The binder covers one helix of the target, a neighbouring loop and a largely nonpolar pocket lined by strands and helices. That target is a bifunctional aromatase (cyclase/dehydratase) from Actinomycetes, possibly a single domain of it. All structures and binding outcomes here are computed predictions, not laboratory measurements.

Target sequence: MTETVVPGTIGELRARVEQFYAAQMRLLDSGEAEAWADTFTEDAVFSANGRSEPTRGRTAIAAAARLTSAELGAAGRIRRHWIGMSAVEPAGDGTVRVASYALIIETEVGGSPKVLMSTTCDDVLVDDGGLRVRHRVVARDDIAS

Starting minibinder, 63 residues: RRLGRRVTPRDIANFLFFYNLVMSDPSFDPATRRKFRRIYRYYQRGDYRRMNRLFREAIDLGF

Computed backbone of the complex, before any changes:
């Protein structure tokens, strides 16, 4: 049996991951903080090298997103999260590891877009009736590690 | 690395706006409220540089 004939290939998994990220980033970019946080598991961990400590748990992840969205709205700034170049690696335990690049474009209303952040985004996804992020590690290129 | 910027009255007003949002909205979790209460103590003591640094860390998703 060849993988090229059977549905459920790595190509199909990649397509699912890409659709998941597209929906997920639109939630974040539109300020839907609770819906965005629902794309994480309840016990998820969100780490970023620009922060002193990881954000633990869906409730804290939602709070961080809500506060960021409120600050952007007050400042008249729009962000777009362009996540891609994803390398998808299924694990035997039902998780999926995904290594992506993410560019965060920020535009002040009336102004020109800027690349605010150039990052790598390393995720562990779970699939329990739909994809969710269990662990996200964001590494900003402008911060020494 | 840029020189640190002075904290402006607008920075302080911005912090106070978010402090009130976090304290008044029941959807925020207790850990977030504790974090903002800690930052508020720096504001009360006039340590505006630390207030603003911690405030910006608290609202920055890093992503």
């Amino acid at each position: 049996m060849t993988e090229t004939v059977v549905p459920g290939t790595i190509g199909e998994l990649r397509a699912r991951v890409e659709q998941f990220y597209a929906a997920q980033m639109r939630l974040l970019d539109s300020g839907e903080a609770e819906a965005w946080a629902d794309t994480f598991t309840e016990d998820a961990v969100f780490s970023a090298n620009g922060r002193s400590e990881p954000t633990r748990g869906r409730t804290a992840i939602a709070a961080a997103a809500r506060l960021t969205s409120a600050e952007l709205g007050a400042a008249g700034r729009i962000r777009r999260h362009w996540i891609g170049m994803s390398a998808v690696e299924p694990a035997g335990d039902g998780t999926v590891r995904v290594a992506s690049y993410a560019l965060i474009i920020e535009t002040e209303v009336g102004g020109s877009p800027k690349v605010l952040m150039s990052t790598t985004c390393d995720d562990v996804l779970v699939d329990d009736g739909g994809l969710r992020v269990r662990h996200r590690v964001v590494a900003r290129d402008d911060i020494a590690s | 690395r840029r020189l640190g910027r002075r904290v402006t009255p607008r920075d302080i007003a911005n912090f106070l706006f978010f402090y009130n949002l976090v304290m008044s909205d029941p959807s925020f979790d207790p850990a977030t409220r504790r974090k903002f209460r800690r930052i508020y103590r720096y504001y009360q003591r006039g340590d505006y540089r630390r207030m603003n640094r911690l405030f910006r860390e608290a609202i920055d998703l890093g992503f």

Each round tests one or two swaps against the incumbent, the best design so far. Residues belong to the binder unless marked as the target's.

## Round 1

Q: What does L61F do in the binder's tail?

A: It is predicted to be harmful. L61 rests against target L28, W36 and F46, and its backbone hydrogen-bonds to target T68. With phenylalanine, the binder has no reliable pose, perhaps because the ring fits that space poorly.

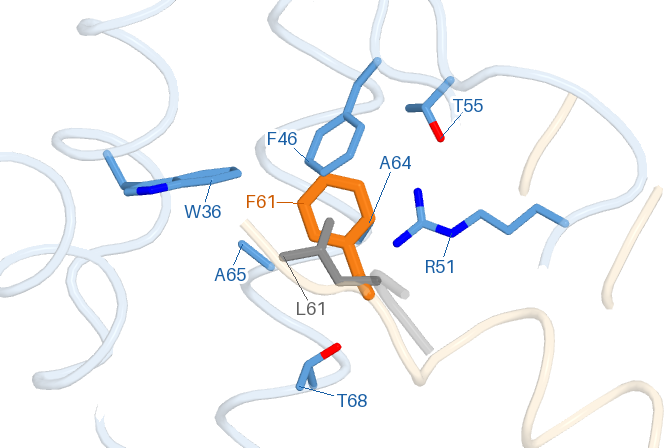
L61F near target W36, F46 and T68, with the old side chain gray, the new one orange and target residues blue. These views use one predicted model apiece and draw its polar contacts as dashes; the text counts only contacts that most of the models share.

## Round 2

Q: How does V22M+L61I, in helix 1 and the tail, fare?

A: It ranks far lower. In the incumbent, V22 meets target L67 and L61 sits in the pocket. The variant cannot be placed with confidence. Both swaps stay nonpolar, which suggests that shape matters too, though either could be responsible.

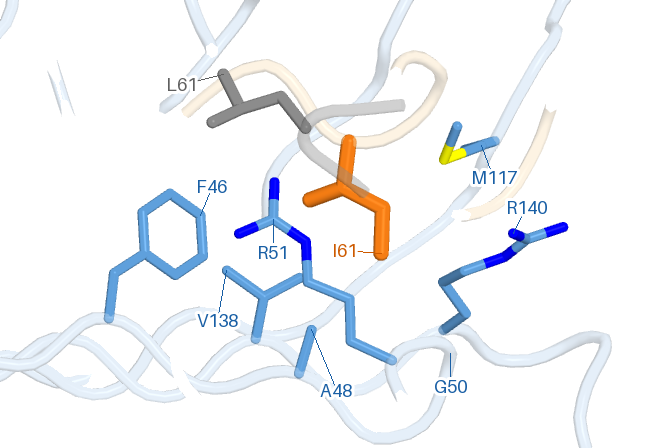
L61I with target F46, R51, M117 and R140.

## Round 3

Q: What follows from F18E in helix 1?

A: Binding is less likely, by the model. F18 lies against target A70 and E71, whereas the variant finds no convincing position. Glutamate probably gives up packing while bringing a negative charge near target E71.

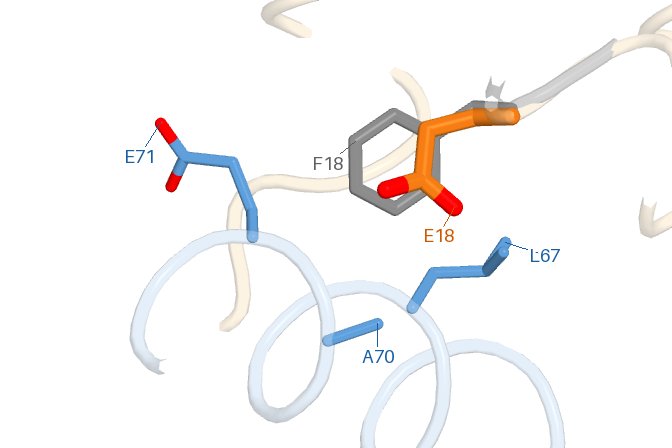
F18E laid onto the earlier pose, beside target L67, A70 and E71.

## Round 4

Q: How does L61Y compare with the incumbent?

A: It ranks lower. Leucine's packing with target L28, W36 and F46 gives way to an uncertain pose. Like phenylalanine, tyrosine may be too bulky or rigid here.

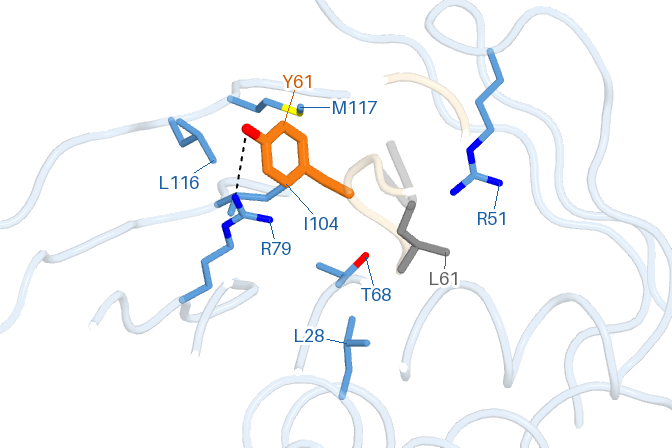
L61Y with target L28, R79, I104 and M117.

## Round 5

Q: What is the effect of V22E+D60E?

A: The pair is predicted to be very harmful. V22 touches target L67, and the tail's D60 makes a backbone hydrogen bond with target R51. No dependable pose remains. A charge beside the target's leucine is a plausible cost, but the swaps are not tested separately.

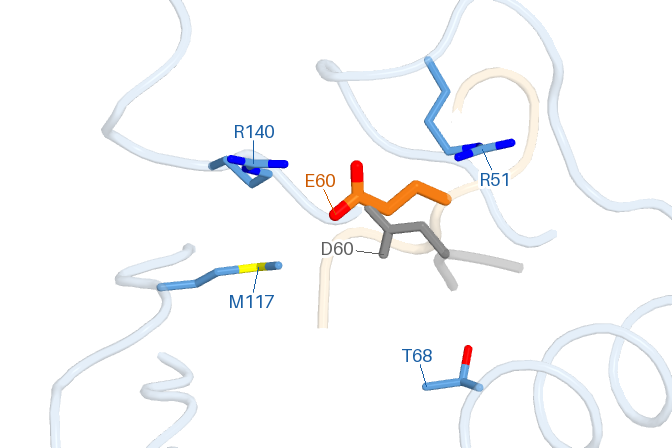
D60E with target R51, T68, M117 and R140.

## Round 6

Q: What happens with D25Q+F63D?

A: The design is far less likely to bind, by the model. D25, in the loop after helix 1, only grazes target R66. The terminal F63 nestles among many pocket residues, including target M25, L28, F46, H81 and V138. The variant's placement is unresolved. Trading that ring for a charge is the likelier cause, though this is not isolated.

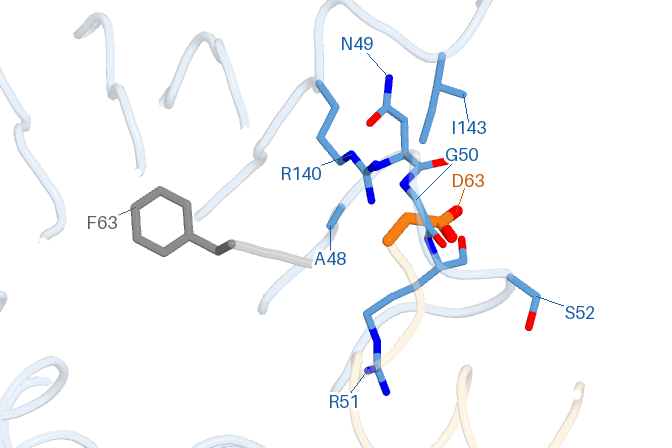
F63D laid onto the earlier pose, with target A48, R51 and R140.

## Round 7

Q: Where does R53K+A58M, both in helix 3, rank?

A: It ranks higher and becomes the incumbent. R53 has no stable contact, while K53 brushes target S52. Position 58 exchanges faint contact with target R51 and L67 for faint contact with target A64.

Elsewhere, N14 gains a hydrogen bond to target E71, and K35 no longer sits near the like-charged target R51. L61 gains target T55 and A64 but leaves target L28, and I59 leaves target E71. The benefit may come from this resettling, and neither swap can claim it alone.

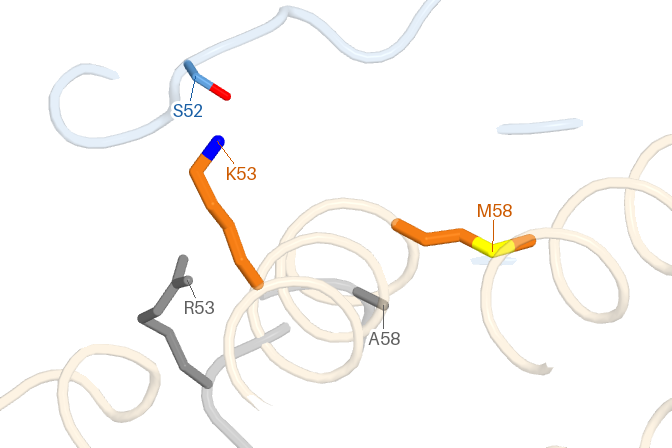
R53K+A58M beside target S52.

## Round 8

Q: What does R56H+E57Y do in helix 3?

A: It is predicted to be strongly harmful. R56 forms a salt bridge with target E71, and E57 hydrogen-bonds to the target loop at R51 and S52. The variant has no trustworthy pose, possibly because both polar links are disturbed.

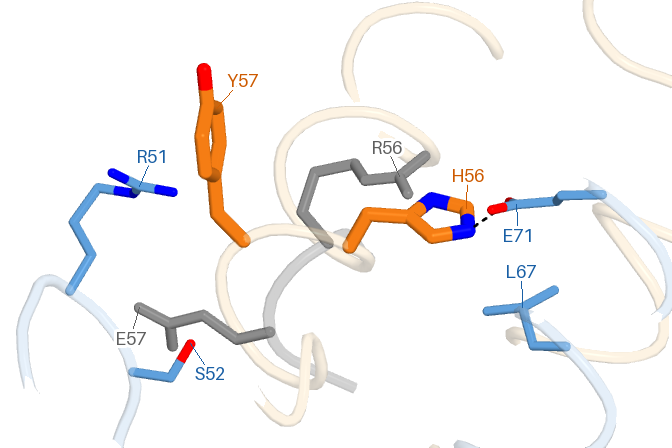
R56H+E57Y with target R51, S52, L67 and E71.

## Round 9

Q: How does D25G+F36V turn out?

A: It ranks much lower. D25 now makes a salt bridge with target R66, and F36 in helix 2 leans on target L67. Glycine removes the charge and valine shortens the reach, so either could explain why no clear pose emerges.

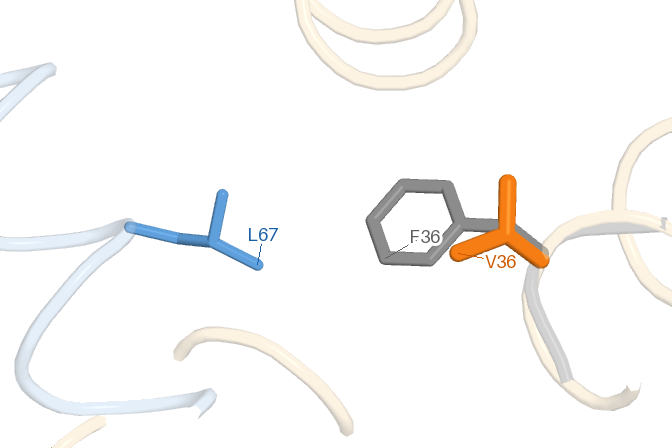
F36V laid onto the earlier pose, beside target L67.

## Round 10

Q: What comes of F36Y+F63M?

A: By the model, binding becomes much less likely. F36 covers target L67 and F63 occupies the pocket, but neither replacement can be located reliably. The added hydroxyl, the loss of the terminal ring, or both may suit these nonpolar sites poorly.

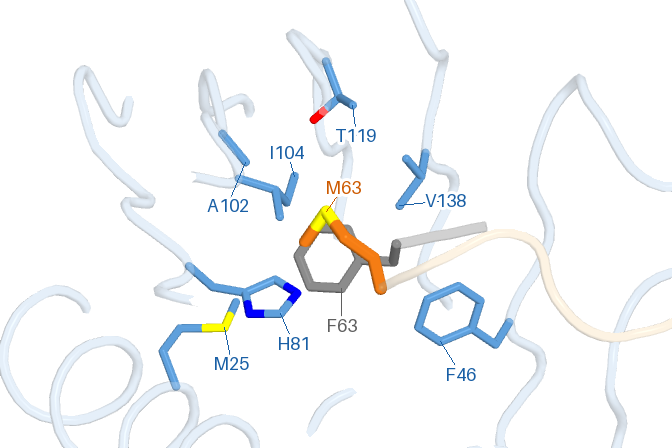
F63M among target M25, F46, H81 and V138.

## Round 11

Q: What about I59R, at the end of helix 3?

A: This swap is predicted to be very harmful. I59 presses against target L67 and makes a backbone hydrogen bond to target T68. With arginine the pose is in doubt, and a long, charged side chain seems a poor partner for that leucine.

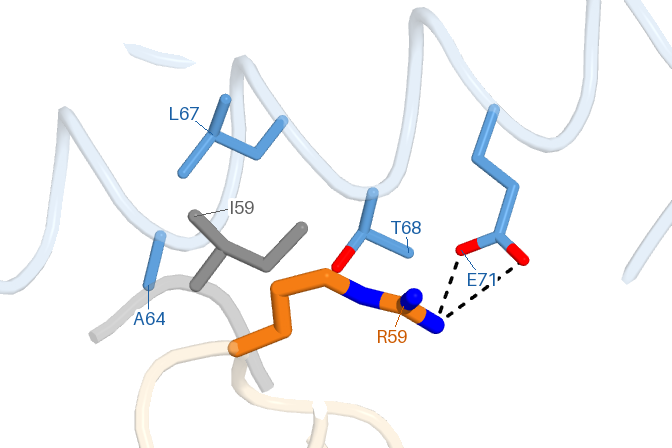
I59R with target A64, L67, T68 and E71.

## Round 12

Q: How does F55L in helix 3 affect the design?

A: It is predicted to be helpful and is carried forward. Neither side chain holds a lasting contact with the target. F17 takes over from F18 against target A70, but the contacts do not explain the gain.

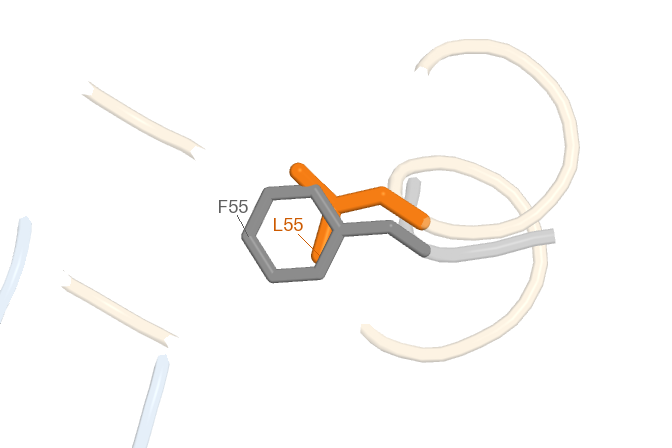
F55L, with no target residue close enough to draw.

## Round 13

Q: Where does D25K+I59F land?

A: It ranks far lower. The salt bridge from D25 to target R66 disappears, and K25 only skims target T59. F59 spreads over target A60, A63, A64 and L67, without the backbone bond to target T68. The binder shifts, and R5 replaces N14 and F18 at target E71. Charge reversal or added bulk could drive the move.

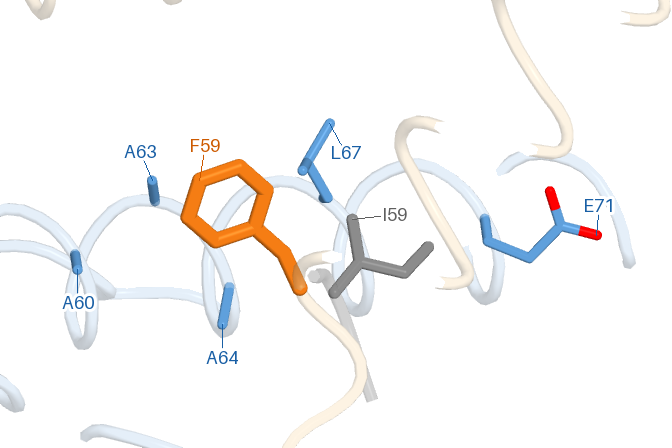
I59F with target A60, A63, A64 and L67.

## Round 14

Q: What does F18I change?

A: The design is more likely to bind, by the model, and becomes the incumbent. Isoleucine keeps the ring's contacts with target L67 and E71. N14 and I59 gain packing against target E71, and F17 reaches target A74, although E57 loses a hydrogen bond to target S52. A smaller nonpolar side chain may let its neighbours settle closer.

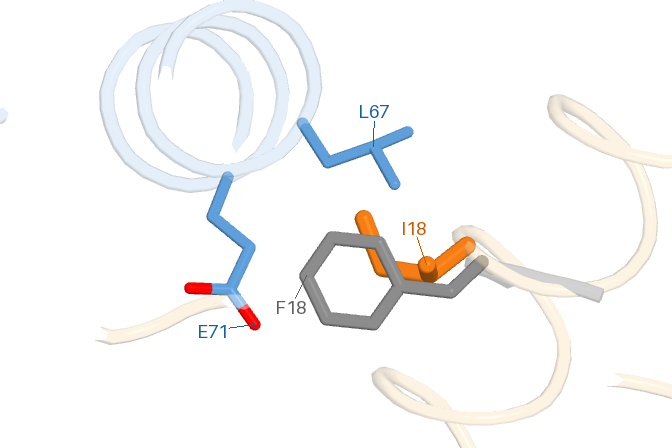
F18I beside target L67 and E71.

## Round 15

Q: How does S27T fare in the loop after helix 1?

A: It is predicted to be harmless, ranking about level, and the incumbent stays. Serine hydrogen-bonds to target R66, while threonine makes no consistent contact. That bond therefore appears dispensable.

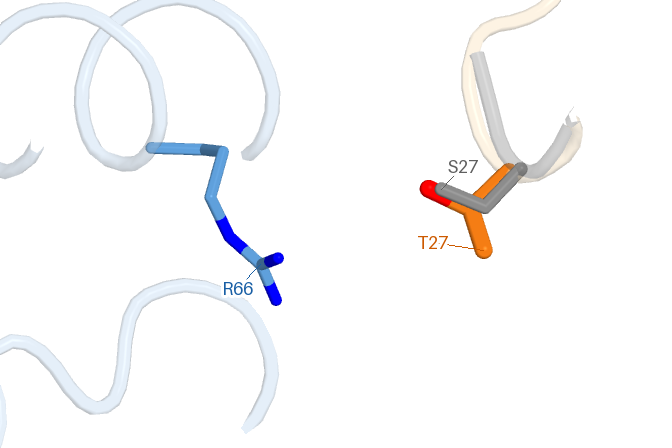
S27T beside target R66.

## Round 16

Q: What does L61I do on its own?

A: It is predicted to be severely harmful. Isoleucine retains target W36, F46 and A64 but loses target T55. F63 moves from target L28 and F46 toward target I104, C121 and R136, and I59 loses target E71. Branching next to the backbone may alter how the whole tail sits.

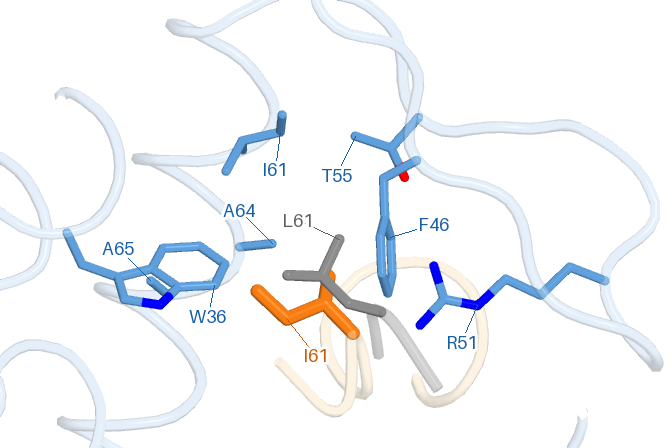
L61I among target W36, F46, T55 and A64.

## Round 17

Q: How does I18L+E57D compare?

A: It ranks higher, and both swaps are kept. L18 still meets target E71 but no longer target L67, while D57 preserves the backbone hydrogen bond to target R51. F28 loses target A63, and I59 loses target E71. These losses do not account for the improvement, and neither swap is isolated.

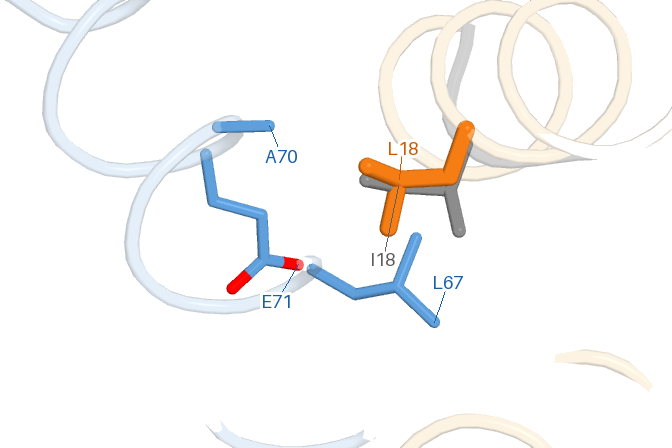
I18L with target L67, A70 and E71.

## Round 18

Q: What results from D60Q+L61F in the tail?

A: The model finds binding far less likely. Position 60 escapes the like charge of target E71, but its backbone bond moves from target R51 to target R79. F61 abandons leucine's site for target M117 and R140, and F63 loses target L28 and F46. A poorly fitting ring would agree with round 1, though D60Q may contribute.

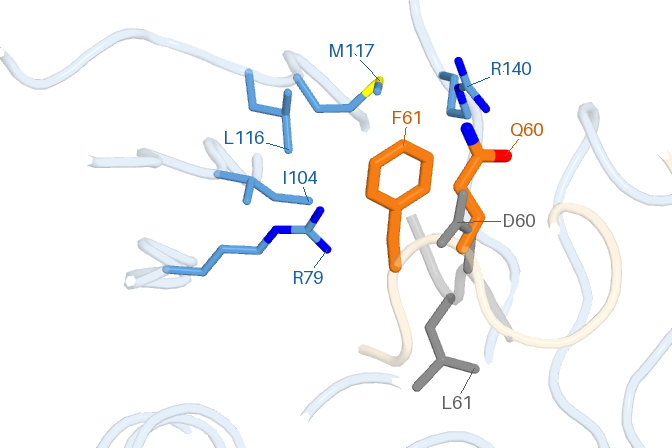
D60Q+L61F with target R79, M117 and R140, the old binder laid onto the new pose.

## The resulting design

The best design comes from round 17 and ranks far higher than the start, with a confidently predicted interface. It carries F18L+R53K+F55L+E57D+A58M.

Final sequence: RRLGRRVTPRDIANFLFLYNLVMSDPSFDPATRRKFRRIYRYYQRGDYRRMNKLLRDMIDLGF

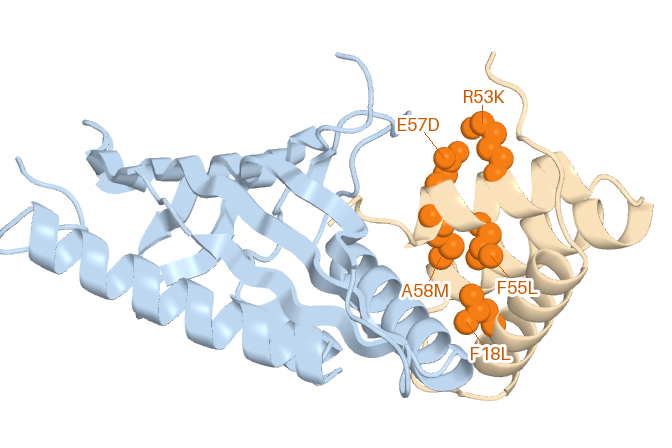
The final complex, with the target pale blue, the binder pale orange and side chains changed from the start as orange spheres.

## What this target wants

The predictions favor a nonpolar tail in the pocket, with leucine at 61 and phenylalanine at 63. Position 61 gives the clearest evidence, since isoleucine, phenylalanine and tyrosine each rank lower alone. The case for F63 rests on its extensive packing and on paired swaps.

On the target's helix, they favor V22, F28, F36 and I59 surrounding target L67, and a medium-sized aliphatic residue at 18. Polar links border this patch: D25 to target R66, N14 and R56 to target E71, and backbone bonds from 57 and 60 to target R51. Leucine at 55 and the K53/M58 pair are also favored, despite little direct contact.

The predictions argue against reshaping 61, placing glutamate at 18 or placing arginine at 59. Less certainly, because those swaps come in pairs, they argue against charging 22 or 63, replacing F36 and removing the salt bridges.